# Side-chain swaps in a minibinder against a DUF6878 protein

The target was a DUF6878 domain-containing protein from Burkholderiales.

Target sequence: MNDLTVQEGGLPSHEQLRTETLSALFELLAAAGLHRATVSYCGTGDSGGPEGVSFERPDGSALEPMPCLSLRQFADNYVDGQWRQHLIQAEYRLDDALTDLAMALVEELHSGWEDGDGASGEVIFDVQDAKVLVQHNAYFTDSTSTVTIL

Starting binder sequence: GPAQIFIREQRFNKRTRSLRLNLLLRDRGLDRRVRVVVFSDESVQAIRPRGVSLEVKNQIAALSLERYREVAAQN

The two are predicted to dock like this:
């Protein structure tokens, strides 16, 4: 576990890496015979984050073993009191890669979603249409007031 | 203020003398997963995420180095 591959050259934007990652994820999901993967998330007062990943095949069979894929990713290296960013090649379990991408999307679309009353939702990877859908429930507190004079 | 950082998994490779950490970062109620490798030269590599502040990254580095020194001394 000592070799993290560093890839250099024209550095991609964050958006280019996301597109590359999505393409790789959909290819792997399709190759595994999946028609849908869903990342659930919830923020409830004292914590928030992903709650799990579910996978669906048309025949209902379980996904075993969990596939892996190699993805390009920015990494930050701390040396002599300073941080430097590199592009690396890292191996990911499919469920971890889906979770990481999904939560990055939720943060981008709903910045601060975990603050105050919180939120919950699902990030759905629709393999047939090659689409990502975010179904987000933002919570709020409402009140009514009553005064009684005796 | 400081984020809360929990070590979820750790693995020390005796051959390379490197430490891999899977961290849970809780910052203002948001849980994020951060993967860290501490190399034998005590450099720290954090894989992910966008939006982690410099202050929080420094906390990650400090915690990871402290853990590395503890584990490396035992091996």
């Amino acid at each position: 576990m000592n070799d993290l591959t560093v890839q250099e050259g024209g550095l991609p934007s964050h958006e280019q890496l996301r597109t590359e990652t999505l393409s790789a994820l959909f290819e792997l999901l399709a190759a595994a015979g999946l028609h849908r993967a869903t990342v659930s998330y919830c923020g409830t007062g004292d914590s928030g984050g992903p709650e799990g990943v579910s996978f669906e095949r048309p025949d209902g069979s379980a996904l075993e073993p969990m596939p892996c894929l190699s993805l390009r990713q920015f990494a930050d290296n701390y040396v002599d009191g300073q941080w430097r960013q590199h592009l690396i090649q890292a191996e990911y379990r499919l469920d971890d890669a889906l979770t990481d991408l999904a939560m990055a999307l939720v943060e981008e679309l709903h910045s601060g979603w975990e603050d105050g009353d919180g939120a919950s939702g699902e990030v759905i990877f629709d393999v047939q249409d090659a689409k990502v859908l975010v179904q987000h429930n933002a919570y709020f507190t409402d009140s009514t007031s009553t005064v009684t004079i005796l | 203020g400081p984020a809360q950082i929990f070590i979820r998994e750790q693995r020390f490779n005796k051959r390379t003398r490197s430490l891999r950490l899977n961290l849970l970062l809780r910052d203002r109620g948001l849980d994020r997963r951060v993967r860290v490798v501490v190399f034998s030269d005590e450099s720290v590599q954090a894989i992910r995420p966008r939006g982690v502040s410099l202050e929080v990254k420094n906390q990650i580095a400090a915690l990871s180095l402290e853990r590395y020194r503890e584990v490396a001394a035992q091996n």

Every structure and binding outcome described here was predicted by computation, and none was measured.

1. The variant with S to N at position 43 was predicted to bind about as well as the starting design, which remained the reference (the best design so far). In the binder's fourth strand, S43 had only grazed target Y78 and V79. N43 hydrogen-bonded to target N77 and rested against V79, but these closer contacts brought no clear gain.

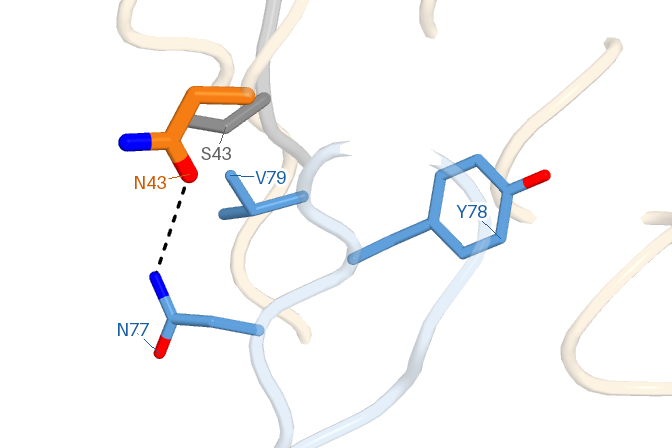
S to N at binder position 43, with the old side chain in gray, the new one in orange, and target N77, Y78 and V79 in blue. In every panel, a dashed line is a polar contact in that particular model; the text counts only contacts that most of the models share.

2. With N to S at position 58, predicted engagement of the target waned. N58, in the binder's helix, had hydrogen-bonded to target W83. Serine may be too short to make that bond, although the variant could not be placed reliably enough to check.

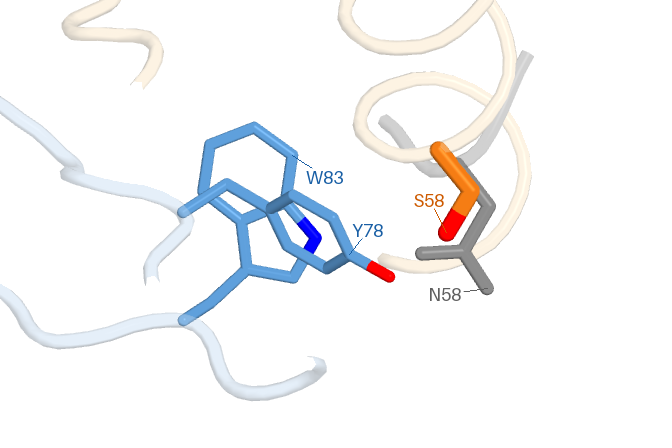
N to S at binder position 58, with target Y78 and W83.

3. Carrying R to K at position 35, the binder was expected to bind much like the reference. R35, in the third strand, had lain against target Y92, whereas K35 only brushed Y92 and D96. Arginine's contact with the ring apparently contributed little.

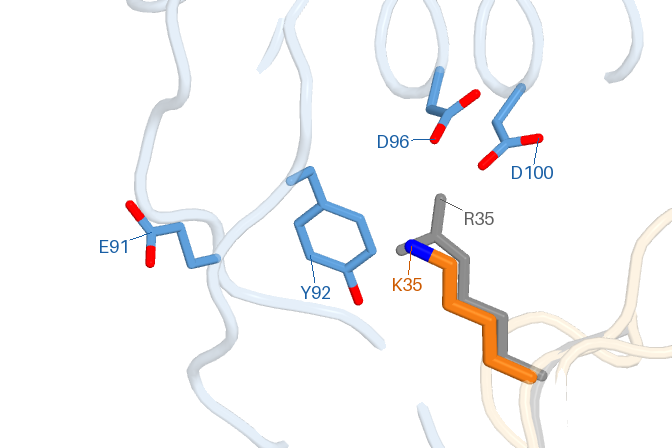
R to K at binder position 35, with target E91, Y92, D96 and D100.

4. The next swap, D to S at position 31, left predicted affinity about level. Third-strand D31 had touched target G48 and hydrogen-bonded to it backbone to backbone. S31 instead made a backbone hydrogen bond to target E114. Binder R35 gained a salt bridge to target D100, while binder R26 and L30 lost contact with target S47 and E114, respectively. Gains and losses may have cancelled.

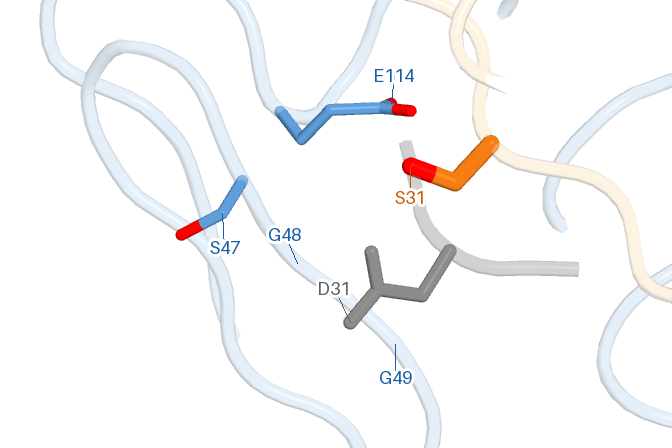
D to S at binder position 31, with target S47, G48, G49 and E114.

5. In silico, R to E at position 35 together with K to M at position 57 did not appreciably alter affinity. E35 gave up the contact with target Y92. In the helix, M57 still leaned on target W83 but, being uncharged, lost lysine's salt bridge to target D76. Binder R48 paired with D76 instead, perhaps compensating, and binder R26 left target S47.

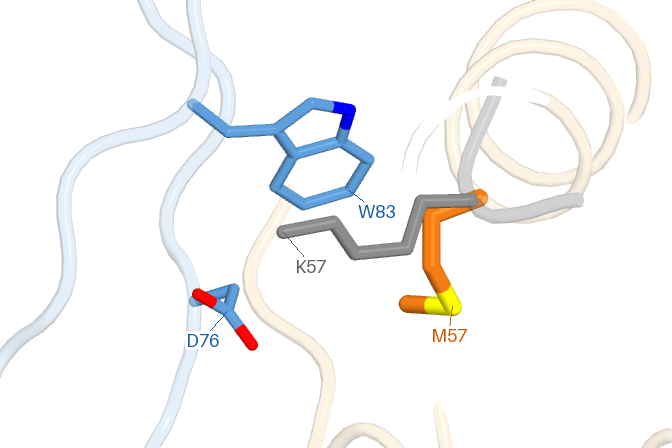
K to M at binder position 57, with target D76 and W83.

6. The form with S to A at position 43 was predicted to grip the target less tightly. No trustworthy bound arrangement emerged, so the cause was uncertain. Serine's contacts with target Y78 and V79 had been faint, but since asparagine was tolerated, a polar group may matter here.

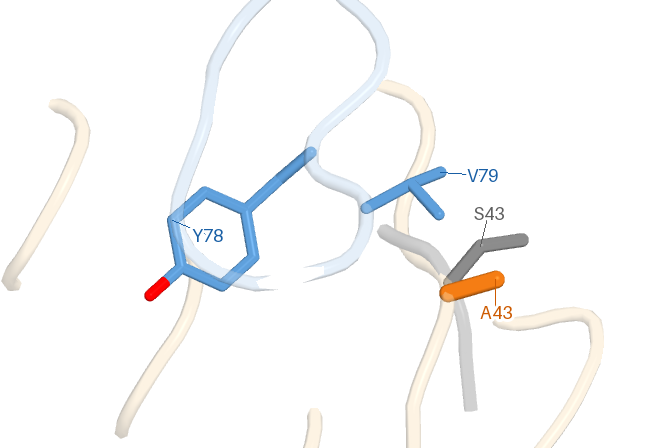
S to A at binder position 43, with target Y78 and V79.

7. The variant with S to T at position 43 behaved as an improved binder in the prediction and became the reference. T43 settled against target N77 and V79, and binder Q45 gained contact with target I88. Threonine keeps serine's hydroxyl, adds a methyl group and favors strands, which plausibly gave a snugger fit than serine, asparagine or alanine.

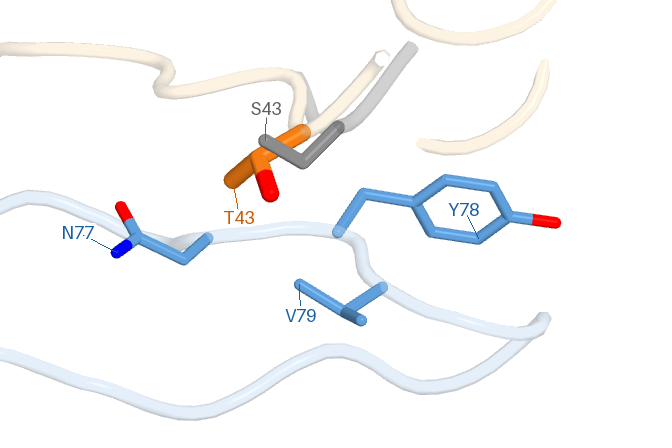
S to T at binder position 43, with target N77, Y78 and V79.

8. With R to Q at position 35 and A to V at position 46, modelled engagement intensified, and both swaps were carried forward. Q35 lost arginine's contact with target Y92 and found no lasting partner. In the fourth strand, V46 kept alanine's backbone hydrogen bond to target D76 and its contact with W83, while binder K57 now also nestled against D76. Valine may have steadied the strand, but the two swaps' contributions could not be separated.

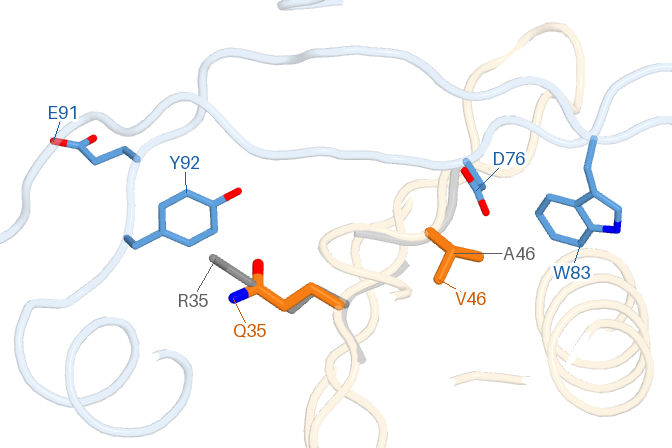
A to V at binder position 46 and R to Q at position 35, with target D76, W83, E91 and Y92.

9. Carrying V to Y at position 44, the binder was predicted to bind far worse than the reference. V44 had joined the fourth strand to target Y78 through a backbone hydrogen bond. Y44 bonded to target N77 instead and set its ring against Y78 and W83. Binder T43 lost target N77 and V79, and binder A61 lost Y78, although binder L30 and L54 reached target E107 and W83, respectively. The bulky ring probably disturbed the strand pairing.

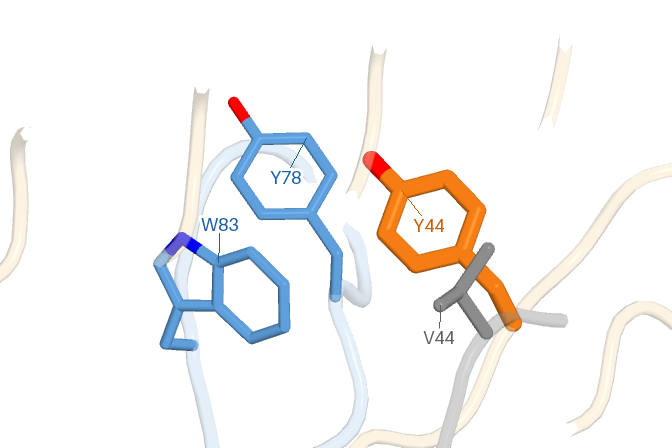
V to Y at binder position 44, with target Y78 and W83.

10. The swap of R to L at position 48 raised predicted affinity greatly and gave a new reference. In the outgoing reference, this loop arginine had touched target Q73 and Y92, bonded to the backbone of F74 and formed a salt bridge with D100. L48 merely skimmed target D76, and binder P49 lost contact with that residue. However, binder Q35 gained a hydrogen bond to target Y92, binder R33 moved against target D96, and binder L30 met target W113. Arginine may have crowded a patch better served by the third strand, though the contacts did not fully explain so large a gain.

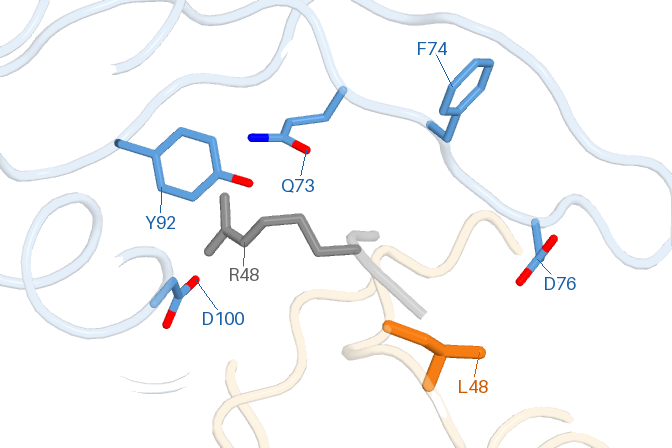
R to L at binder position 48, with target Q73, F74, D76, Y92 and D100.

11. In silico, L to E at position 30 combined with A to D at position 61 lowered affinity. Third-strand L30 had lain against target W113 and E114, and helical A61 against target Y78 and W83. Neither replacement held a contact, and the binder sat differently on the target. Carboxylates are costly to bury against aromatic rings, so either swap, or both, could have been responsible.

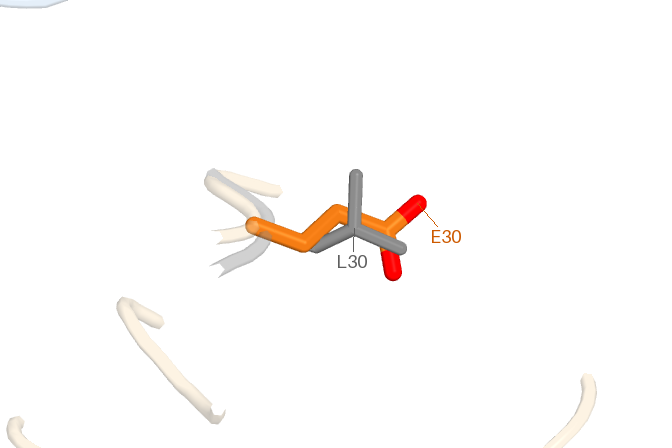
L to E at binder position 30, with the old binder overlaid on the new pose and no target residue near enough to draw.

12. The form with Q to R at position 35 was computed to hold the target less tightly. The restored arginine still touched target Y92 but lacked glutamine's hydrogen bond to it, and a new contact between binder R33 and target T99 did not compensate. Position 35 had seemed permissive earlier, so glutamine's advantage may have depended on that bond, which appeared once binder R48 was replaced.

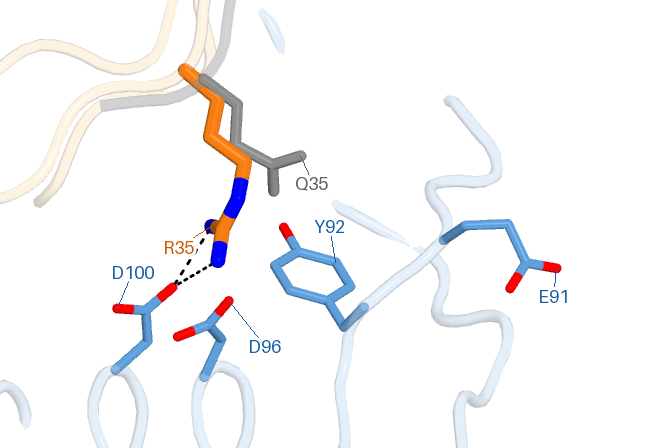
Q to R at binder position 35, with target E91, Y92, D96 and D100.

13. The variant with G to D at position 29 and L to I at position 48 was predicted to be roughly equivalent to the reference and was not kept. Loop residue D29 preserved glycine's backbone hydrogen bond to target G48 and also touched target D46. Like leucine, I48 only grazed target D76. Binder I47 gained target Q73 while binder L65 lost target Y78, suggesting a minor rearrangement.

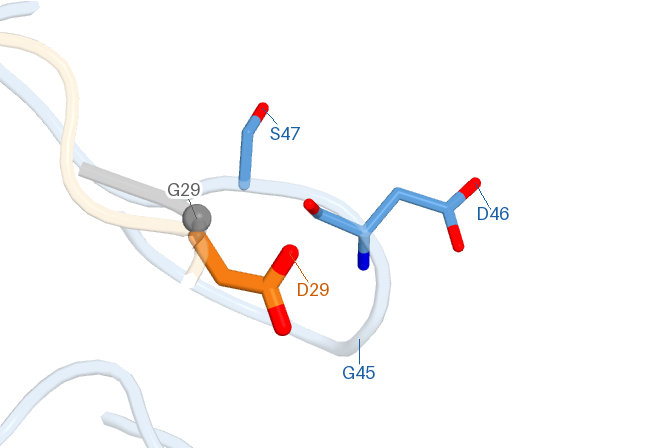
G to D at binder position 29, with target G45, D46 and S47.

14. With K to H at position 57, predicted engagement persisted essentially unchanged. H57 stayed against target D76 and W83, exchanging the salt bridge to D76 for a hydrogen bond, while binder L65 lost target Y78. A full positive charge seemed unnecessary here, in keeping with the earlier methionine variant.

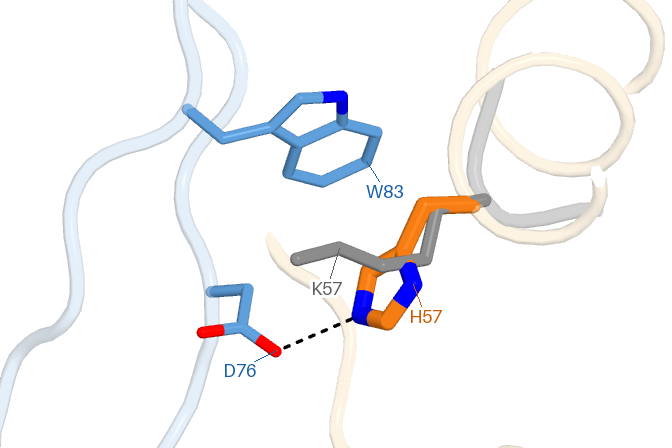
K to H at binder position 57, with target D76 and W83.

15. Carrying R to T at position 32, the binder was expected to match the reference. The third-strand salt bridge from R32 to target E107 disappeared, and threonine made no replacement contact. Salt bridges often add little because both partners are already well satisfied by water, which may have applied here.

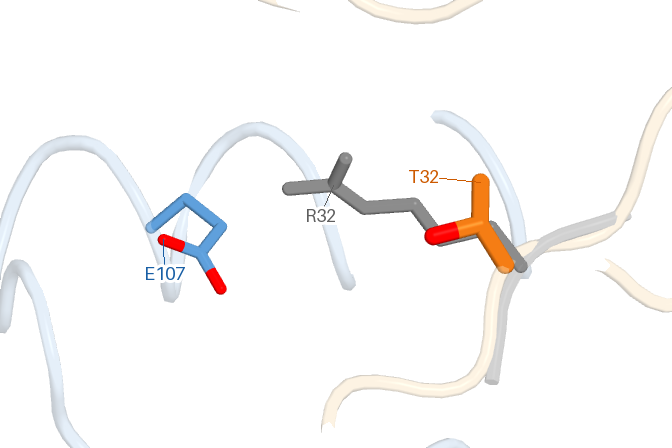
R to T at binder position 32, with target E107.

16. The swap of N to D at position 58 neither raised nor lowered predicted affinity appreciably. D58 retained the hydrogen bond to target W83. Aspartate and asparagine have similar reach, and both offer an oxygen to tryptophan's ring NH. Taken with the serine variant, this suggested that reach mattered more than charge.

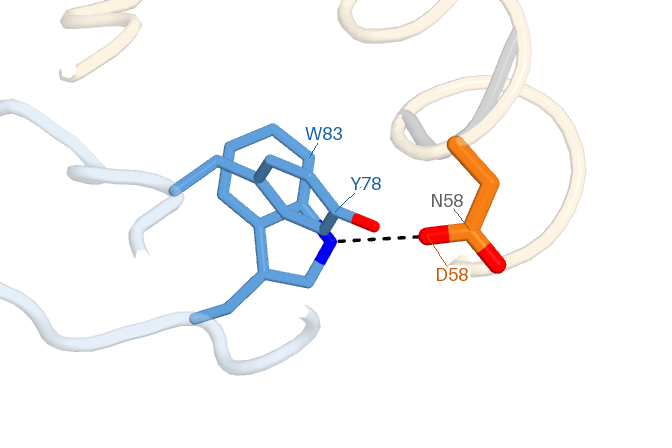
N to D at binder position 58, with target Y78 and W83.

17. In silico, V to S at position 44 reduced affinity. The backbone hydrogen bond to target Y78 survived, but binder T43 lost contact with target N77, binder Q45 lost its hydrogen bond to N77, and binder K57 fitted less closely against target D76. Compact, branched valine probably held the strand in shape better than either flexible serine or bulky tyrosine.

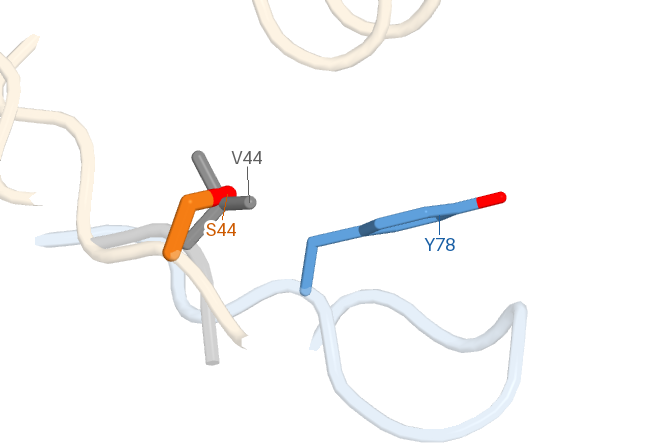
V to S at binder position 44, with target Y78.

18. The form with L to M at position 30 and R to Y at position 33 was predicted to grip far less tightly. M30 kept target E114 but traded W113 for G48. Y33 made no lasting contact, forfeiting arginine's salt bridges to target D96 and D100. Binder D31, R32 and Q35 also lost their bonds to target G48, E107 and Y92, respectively, while binder I47 gained target Q73. Removing the positive charge facing this acidic patch was a plausible cause, but neither swap was tested alone.

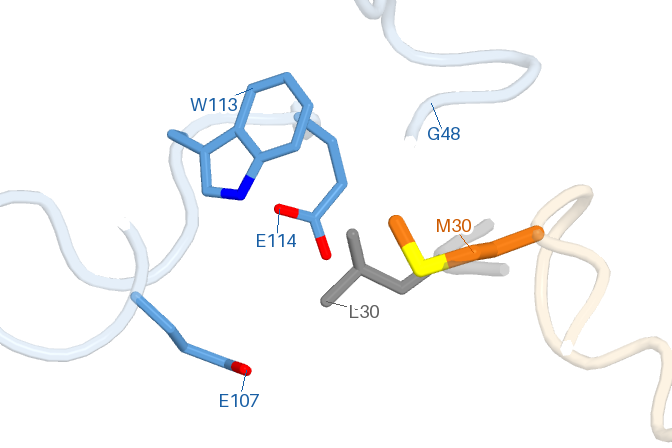
L to M at binder position 30, with target G48, E107, W113 and E114.

The best design overall was variant 10, which carried T43, Q35, V46 and L48. It was predicted to bind far better than the starting design, with a confidently modelled interface.

Final binder sequence: GPAQIFIREQRFNKRTRSLRLNLLLRDRGLDRRVQVVVFSDETVQVILPRGVSLEVKNQIAALSLERYREVAAQN

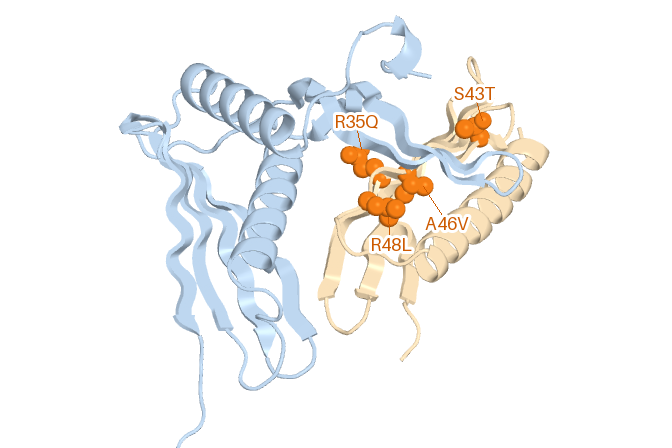
The final complex, with the target in pale blue, the binder in pale orange and the side chains that differ from the start as orange spheres.

The predictions favored a binder whose fourth strand paired with the target's backbone at D76 and Y78. That strand did best with branched side chains: T43 against target N77 and V79, V44 in preference to serine or tyrosine, and possibly V46 against target W83. Binder Q45 and I47, never varied, covered target A75 and I88. In the helix, position 58 favored asparagine or aspartate for bonding to target W83, and A61 lay against target Y78 and W83.

Along the third strand, the favored designs placed L30 against target W113, R33 beside target D96 and D100, and Q35 within hydrogen-bonding reach of target Y92. The evidence for L30, R33 and A61 came only from paired swaps. Position 48 favored leucine over arginine and tolerated isoleucine, while the salt bridges from binder positions 32 and 57 appeared dispensable.

The predictions argued against alanine at binder position 43, serine at 58, and arginine at 35 once L48 was present. They also disfavored acidic residues at both 30 and 61, and methionine at 30 combined with tyrosine at 33.